Tuning a minibinder against an oxidoreductase-like domain

The starting design is an 81-residue helical minibinder that rests its third and fourth helices against a helical surface of its target, an oxidoreductase-like domain-containing protein from Gammaproteobacteria. The structures and binding effects described here are all model predictions, so experiments could tell a different story.

Target sequence: MKPVRKSTTAAMSELIEQTRLVIPFDAPVASLCNGPCTGCSKKLLDFLDMELEDWESRLQQGEEPKLGDIQKLAKRCKKIYRVLEGNGLISDHLRSQTASGS

Starting binder: MSEEEVRRRFIEKARRYLGMSPEEASRRFERIIEAGRREGGRAFNIWDFIEALAEIFGDRMPAEELVELAILMAEVVRSSQ

On binder helix 3, W47 lies among target T19, V22, I23, A74, C77, K78 and Y81, hydrogen bonding to T19. Nearby, binder D48 and E51 form salt bridges with target K78. On helix 4, binder A63, E64, V67 and I71 follow the target helix from S7 to E14. Each trial modifies the best design so far, the incumbent, and is judged against it.

Trial 1 makes the binder substitutions D59M and V67I, which together are predicted to be deleterious. The larger I67 keeps target A11 and reaches target I70, while M59 gives up a faint touch on target L67. Binder A63 and E64 also gain contacts, so the interface offers no clear reason for the decline.

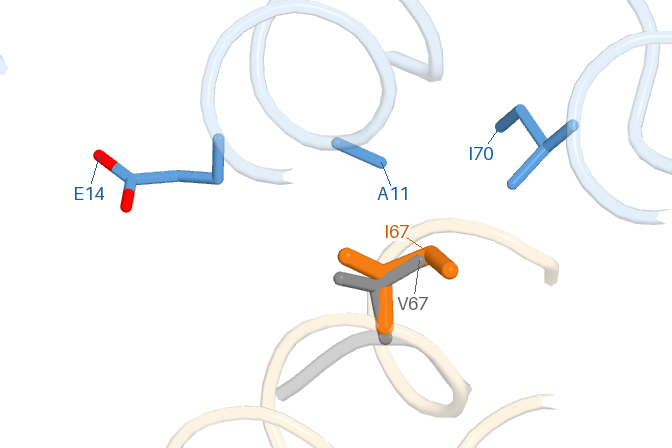
V67I beside target A11, E14 and I70, with the old side chain in gray, the new one in orange and target residues in blue. In every panel, a dashed line is a polar contact in that particular model; the text goes by what most predictions agree on, which may be fewer bonds.

Trial 2 combines E51R, A63Y and E64K, and the predicted effect is strongly deleterious. The variant cannot be placed reliably, so its contacts are unknown. Plausibly, arginine is repelled by target K75 and K78, which the glutamate used to meet, and tyrosine is bulky for the spot beside target T8.

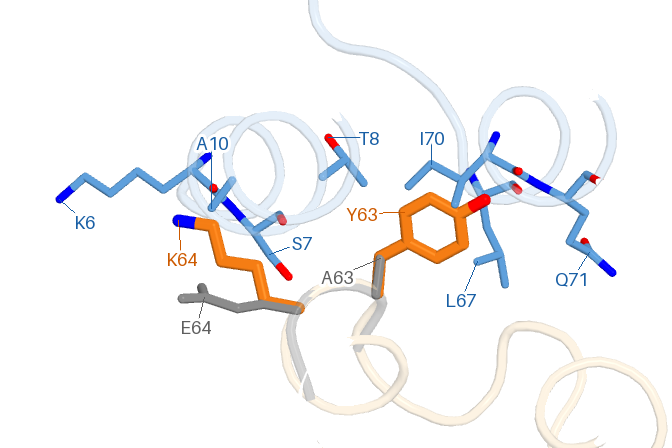
A63Y and E64K laid onto the earlier design's pose, near target S7, T8, A10 and L67.

In trial 3, E39K, A63M and E64H are also predicted to be strongly deleterious, again leaving the binding position uncertain. E39K reverses a charge that paired with target R82. As in trial 2, a larger residue replaces the alanine against target T8, so crowding is another possibility.

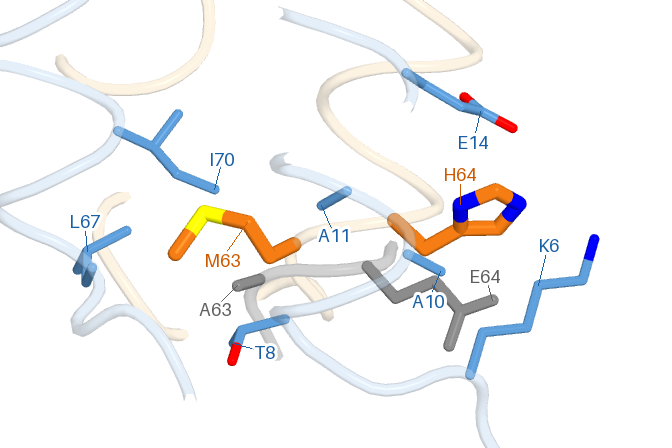
E64H and A63M with target K6, T8, A10 and A11.

Trial 4 introduces D48K, I50V and L66S, a set predicted to be deleterious. V50 still meets target A74, but K48 loses the salt bridge to target K78, and S66 drops a marginal contact with target L67. Placing one lysine beside another may account for part of the cost.

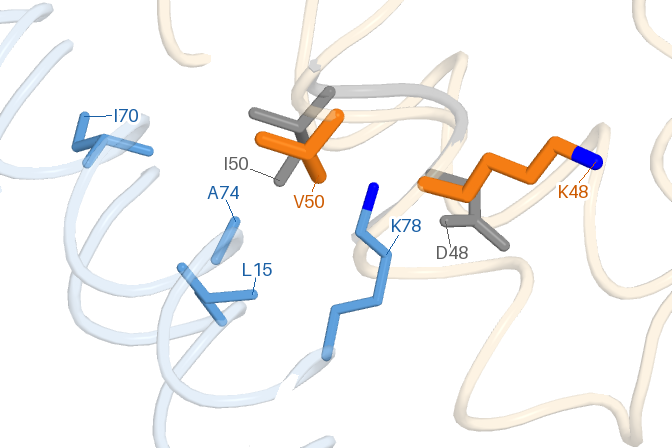
I50V and D48K with target L15, I70, A74 and K78.

For trial 5, R42K, E51N and V67A, the prediction is deleterious. The shorter, uncharged N51 loses the salt bridge to target K78 and only grazes target Q71, A74 and K75. A67 keeps target A11, while K42 loses a slight contact with target Y81. The missing charge pair is the most visible candidate for the decline.

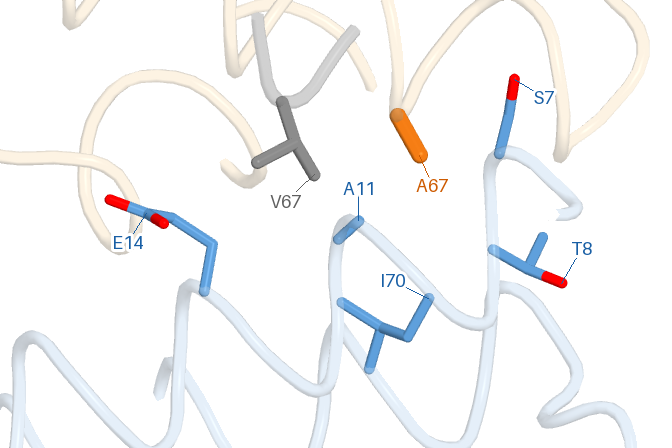
V67A among target S7, T8, A11, E14 and I70.

Trial 6 pairs R15I with R42E and is predicted to be neutral. Binder position 15 has no lasting contact either way, and position 42 only brushes target Y81 with either charge. Neither seems to contribute much here, and the starting design remains the incumbent.

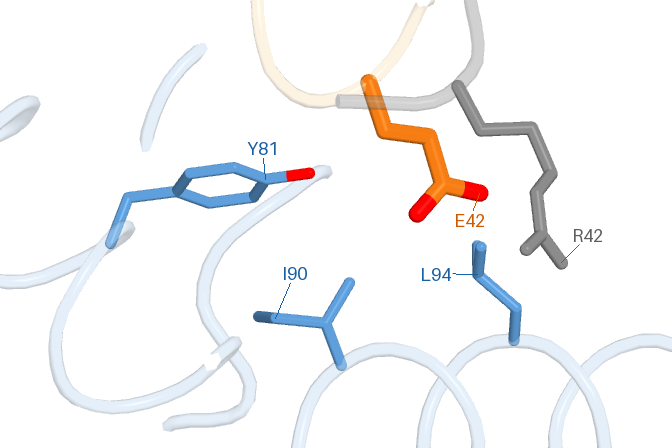
R42E near target Y81, I90 and L94.

Trial 7 brings A54I, I56E and E68S, and the combination is predicted to be strongly beneficial. Where alanine met only target Q71, I54 also reaches target L67, adding hydrophobic contact. Binder positions 56 and 68 have no consistent partner on the target before or after. That makes I54 the likeliest explanation, although indirect effects from the other two cannot be excluded. All three pass into the new incumbent.

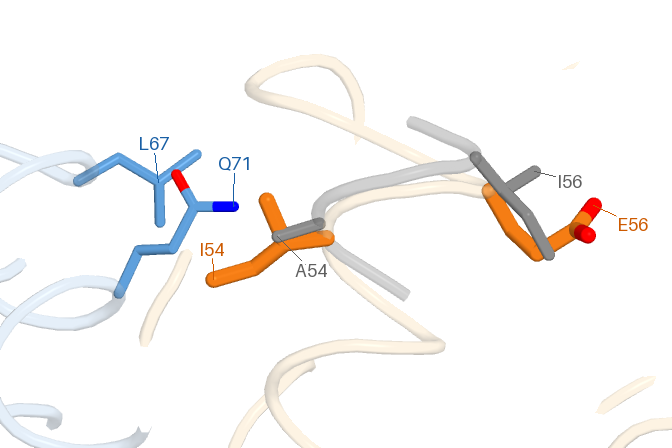
A54I and I56E with target L67 and Q71.

In trial 8, Y17Q and V67Y are predicted to be strongly deleterious, and no dependable arrangement of the complex emerges. Valine sat against target A11 and E14, where a tyrosine ring may not fit. Binder Y17 had no regular target contact, but replacing it could disturb the binder's own fold.

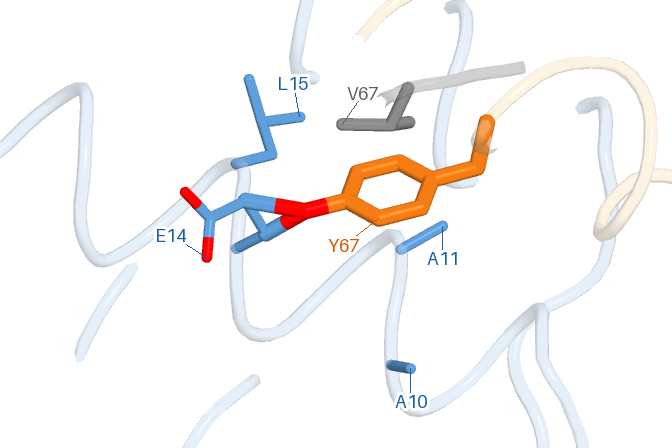
V67Y beside target A10, A11, E14 and L15.

Trial 9 makes W47F and E64D, with a beneficial predicted effect. F47 loses tryptophan's hydrogen bond to target T19 and its contact with target I23, but keeps the rest of the pocket and adds target L15. D64 lies against target S7, A10 and A11, with a hydrogen bond between its backbone and that of S7. Meanwhile, binder N45 replaces A43 against target Y81, and binder D48 moves its salt bridge from target K78 to R82. The smaller side chains may let the helices seat better. Both substitutions join the incumbent.

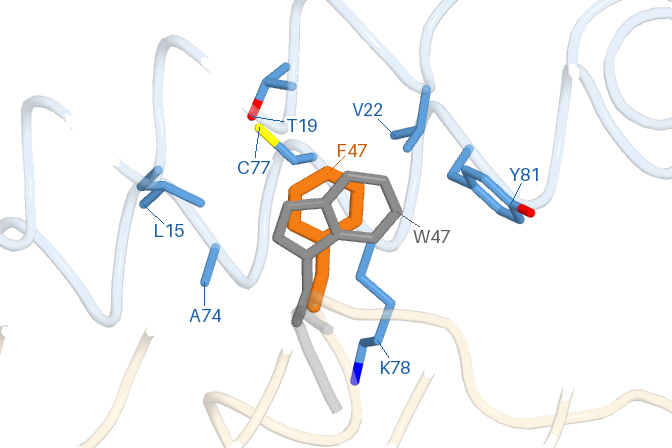
W47F among target L15, T19, V22, A74, C77, K78 and Y81.

Trial 10, E51D with D64L, is predicted to be strongly deleterious. D51 looks well connected, with salt bridges to target K75 and K78 and a hydrogen bond to target Q71. L64 keeps target A10 and A11 and a backbone hydrogen bond to target S7, though it no longer packs against that serine. These contacts do not explain so large a drop.

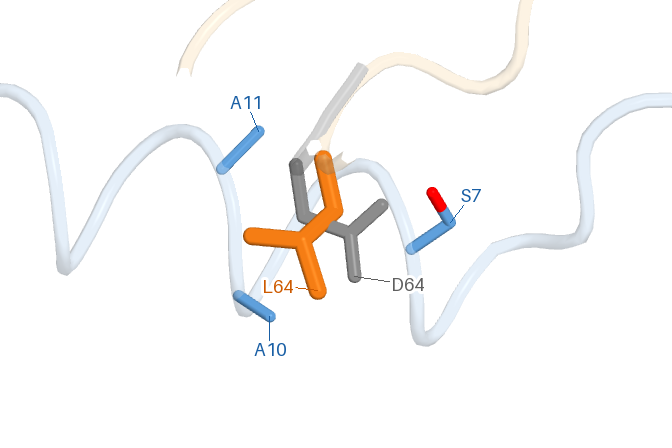
D64L beside target S7, A10 and A11.

Trial 11 combines R42Y, D64Y and I71S for a strongly deleterious prediction. Y42 exchanges the incumbent's salt bridge with target E85 for a backbone hydrogen bond to target Y81. Y64 loses target S7, and the small S71 loses target E14 and scarcely reaches Q18. Helix 4 thus seems to loosen at both ends of its contact strip.

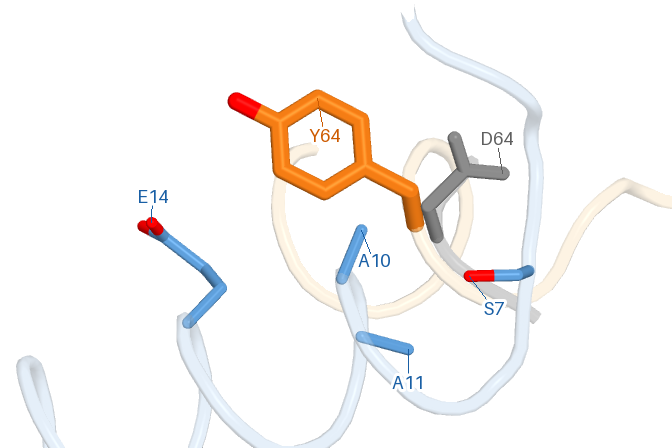
D64Y with target S7, A10, A11 and E14.

In trial 12, N45F and F47D are predicted to be strongly deleterious, and the binder's placement becomes unclear. Aspartate would put a charge among target L15, V22, A74 and C77 while removing the ring that filled the space. That is probably costly, though the bulkier F45 beside target Y81 could contribute.

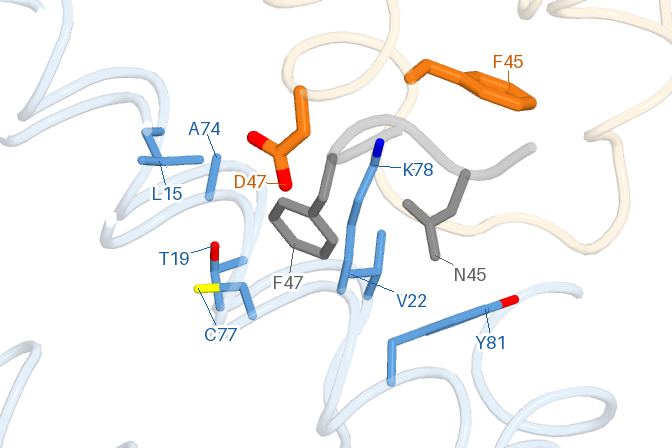
F47D and N45F with target L15, V22, A74, C77 and Y81.

Trial 13 changes helix 3 with I50D, E51W and I54L, and is predicted to be strongly deleterious. Without a trustworthy new complex, the old contacts are the only guide. A charge replaces the hydrophobic group on target A74, a bulky ring replaces the acid paired with target K78, and the side chain against target L67 changes shape. Any of these could matter.

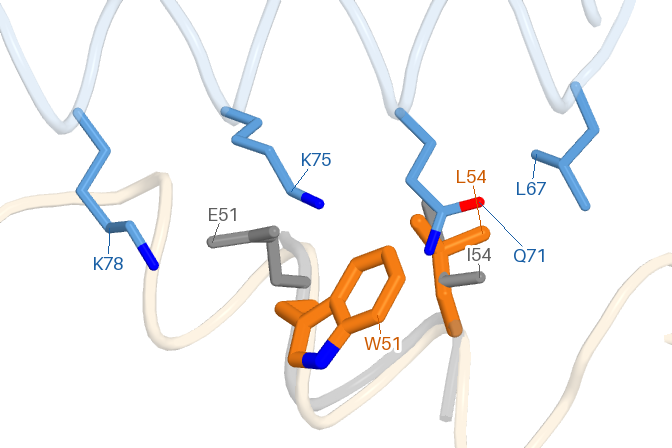
I54L and E51W laid onto the earlier design's pose, near target L67, Q71, K75 and K78.

For trial 14, D59E, D64E and I71R, the predicted effect is neutral. E59 rests on target L67, and E64 keeps the backbone link to target S7 while losing target A11. R71 trades packing against target E14 for a salt bridge and still lies on target Q18. The exchanges appear to balance, and the incumbent stays.

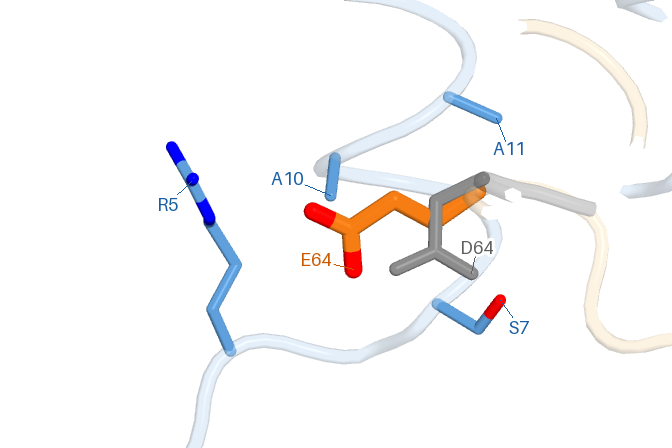
D64E near target R5, S7, A10 and A11.

Trial 15 introduces F47L, D48N and D64T, which are predicted to be strongly deleterious. No reliable binding geometry results. Leucine is hydrophobic but may fill the pocket less well than a flat ring, and asparagine lacks the charge that paired with target R82. Threonine also changes the side chain beside target S7, so the cause is unresolved.

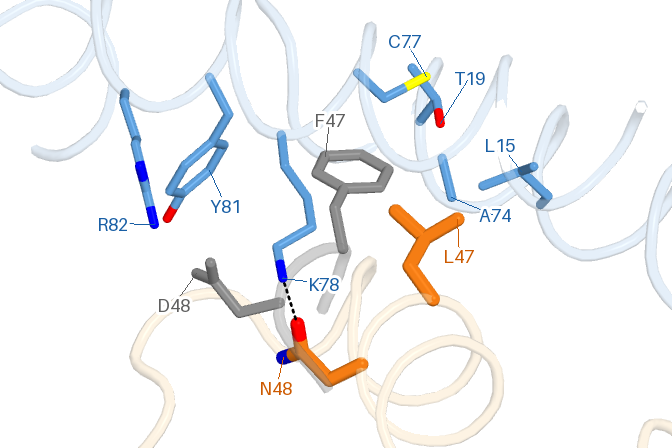
F47L and D48N with target L15, T19, K78, Y81 and R82.

Trial 16 pairs D64E with I71K and is predicted to be neutral. Like arginine before it, K71 forms a salt bridge with target E14 and keeps target Q18, while E64 holds the backbone link to target S7. Binder R42 loses its salt bridge to target E85 without evident net cost. Neither substitution is carried forward.

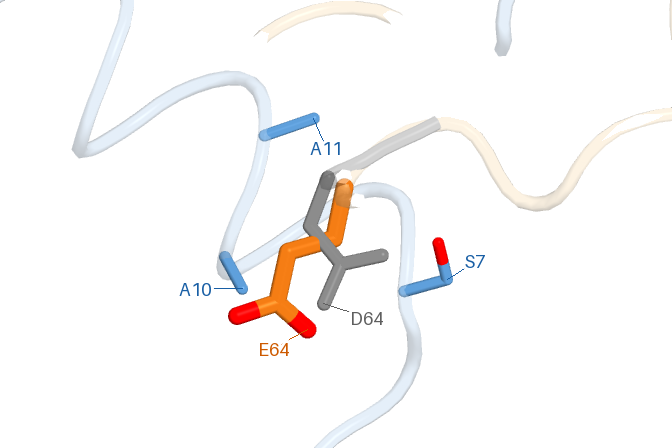
D64E beside target S7, A10 and A11.

In trial 17, R42Q, E51D and D59H give a deleterious prediction. Q42 loses target E85, and H59 settles against target L67. D51 pairs with target K75 instead of K78 and hydrogen bonds to target Q71, while binder D48 picks up the K78 salt bridge. Alongside trial 10, this suggests that glutamate's reach matters at position 51, although neither trial isolates it.

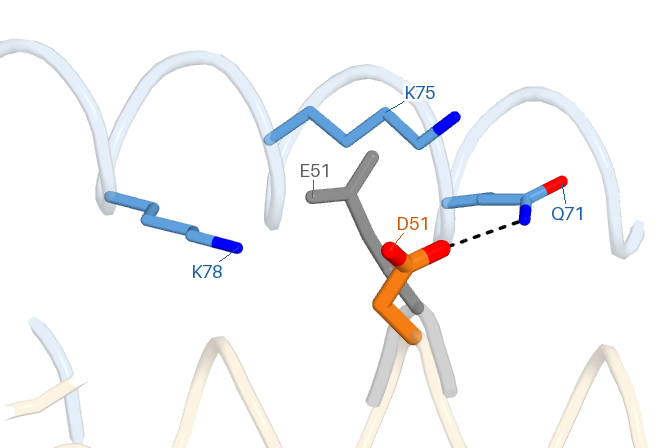
E51D with target Q71, K75 and K78.

Trial 18 restores three starting residues through F47W, D64E and S68E, and is predicted to be deleterious. W47 regains target I23 and the hydrogen bond to target T19 but loses target L15, and binder N45 leaves target Y81. E68 makes no lasting contact, and D64E has appeared in two neutral variants. By inference, the pocket prefers phenylalanine despite tryptophan's hydrogen bond.

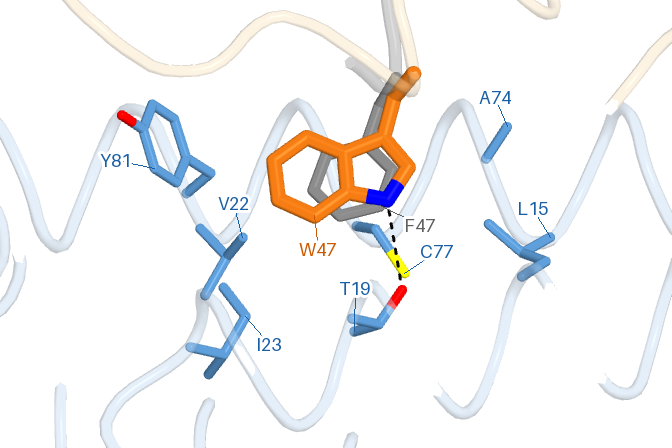
F47W among target L15, T19, V22, I23 and Y81.

Trial 19 makes R42Y, D48Q and D59V, with a neutral predicted effect. Positions 42 and 48 lose their salt bridges to target E85 and R82, and binder N45 and F47 part from target Y81. In apparent compensation, Y42 meets target V22, V59 meets target L67, binder A43 reaches target V22 and Y81, and binder E39 pairs with target R82. The incumbent is unchanged.

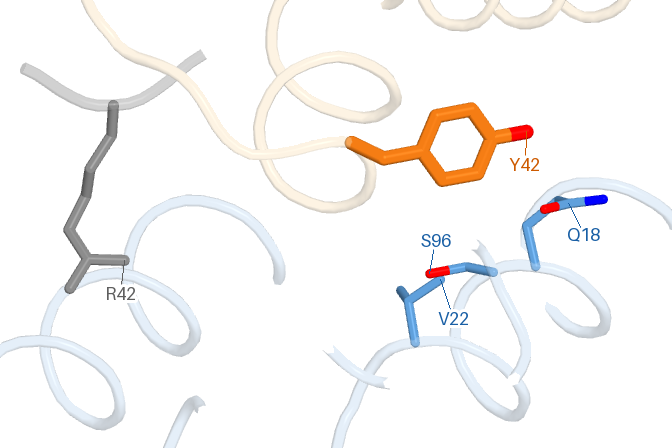
R42Y near target Q18, V22 and S96, with the old binder laid onto the new pose.

The best design overall is the one from trial 9, carrying W47F, A54I, I56E, E64D and E68S. Together these are predicted to be strongly beneficial relative to the start, and the interface is modelled with confidence.

Final binder: MSEEEVRRRFIEKARRYLGMSPEEASRRFERIIEAGRREGGRAFNIFDFIEALIEEFGDRMPADELVSLAILMAEVVRSSQ

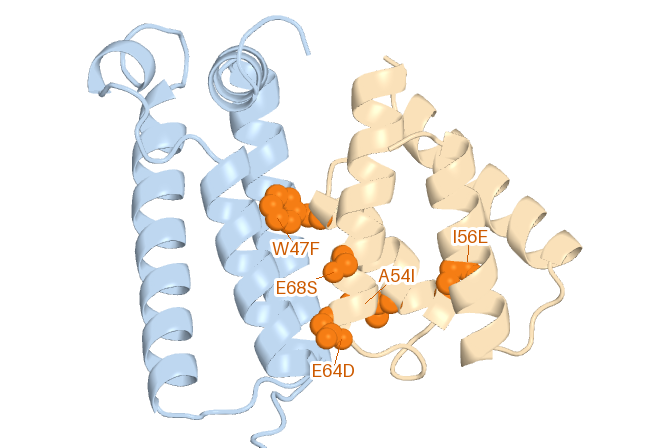
The whole final complex, with the target in pale blue, the binder in pale orange and side chains that differ from the start as orange spheres.

Against this target, the predictions favor a hydrophobic face on binder helix 3. Phenylalanine at 47 fills the pocket lined by target L15, T19, V22, A74, C77, K78 and Y81, isoleucine at 50 covers target A74, and isoleucine at 54 reaches target L67 and Q71. Beside them, glutamate at 51 suits target K75 and K78, and every variant that replaces it fares worse. Aspartate at 48 complements the same basic patch, though glutamine is tolerated in one combination.

On binder helix 4, the predictions favor alanine at 63, aspartate or glutamate at 64 beside target S7, and valine at 67 against target A11. Position 71 accepts isoleucine or a long basic side chain that meets target E14 and Q18. Binder loop positions 42 and 59 appear more permissive.

Because the substitutions come in groups, these preferences are inferences. With that limit, the predictions argue against an acid or a smaller nonaromatic residue at 47, a charge at 50, positive charges facing target K75, K78 and R82, large side chains at 63 or 67, nonacidic residues at 64, and a short polar side chain at 71.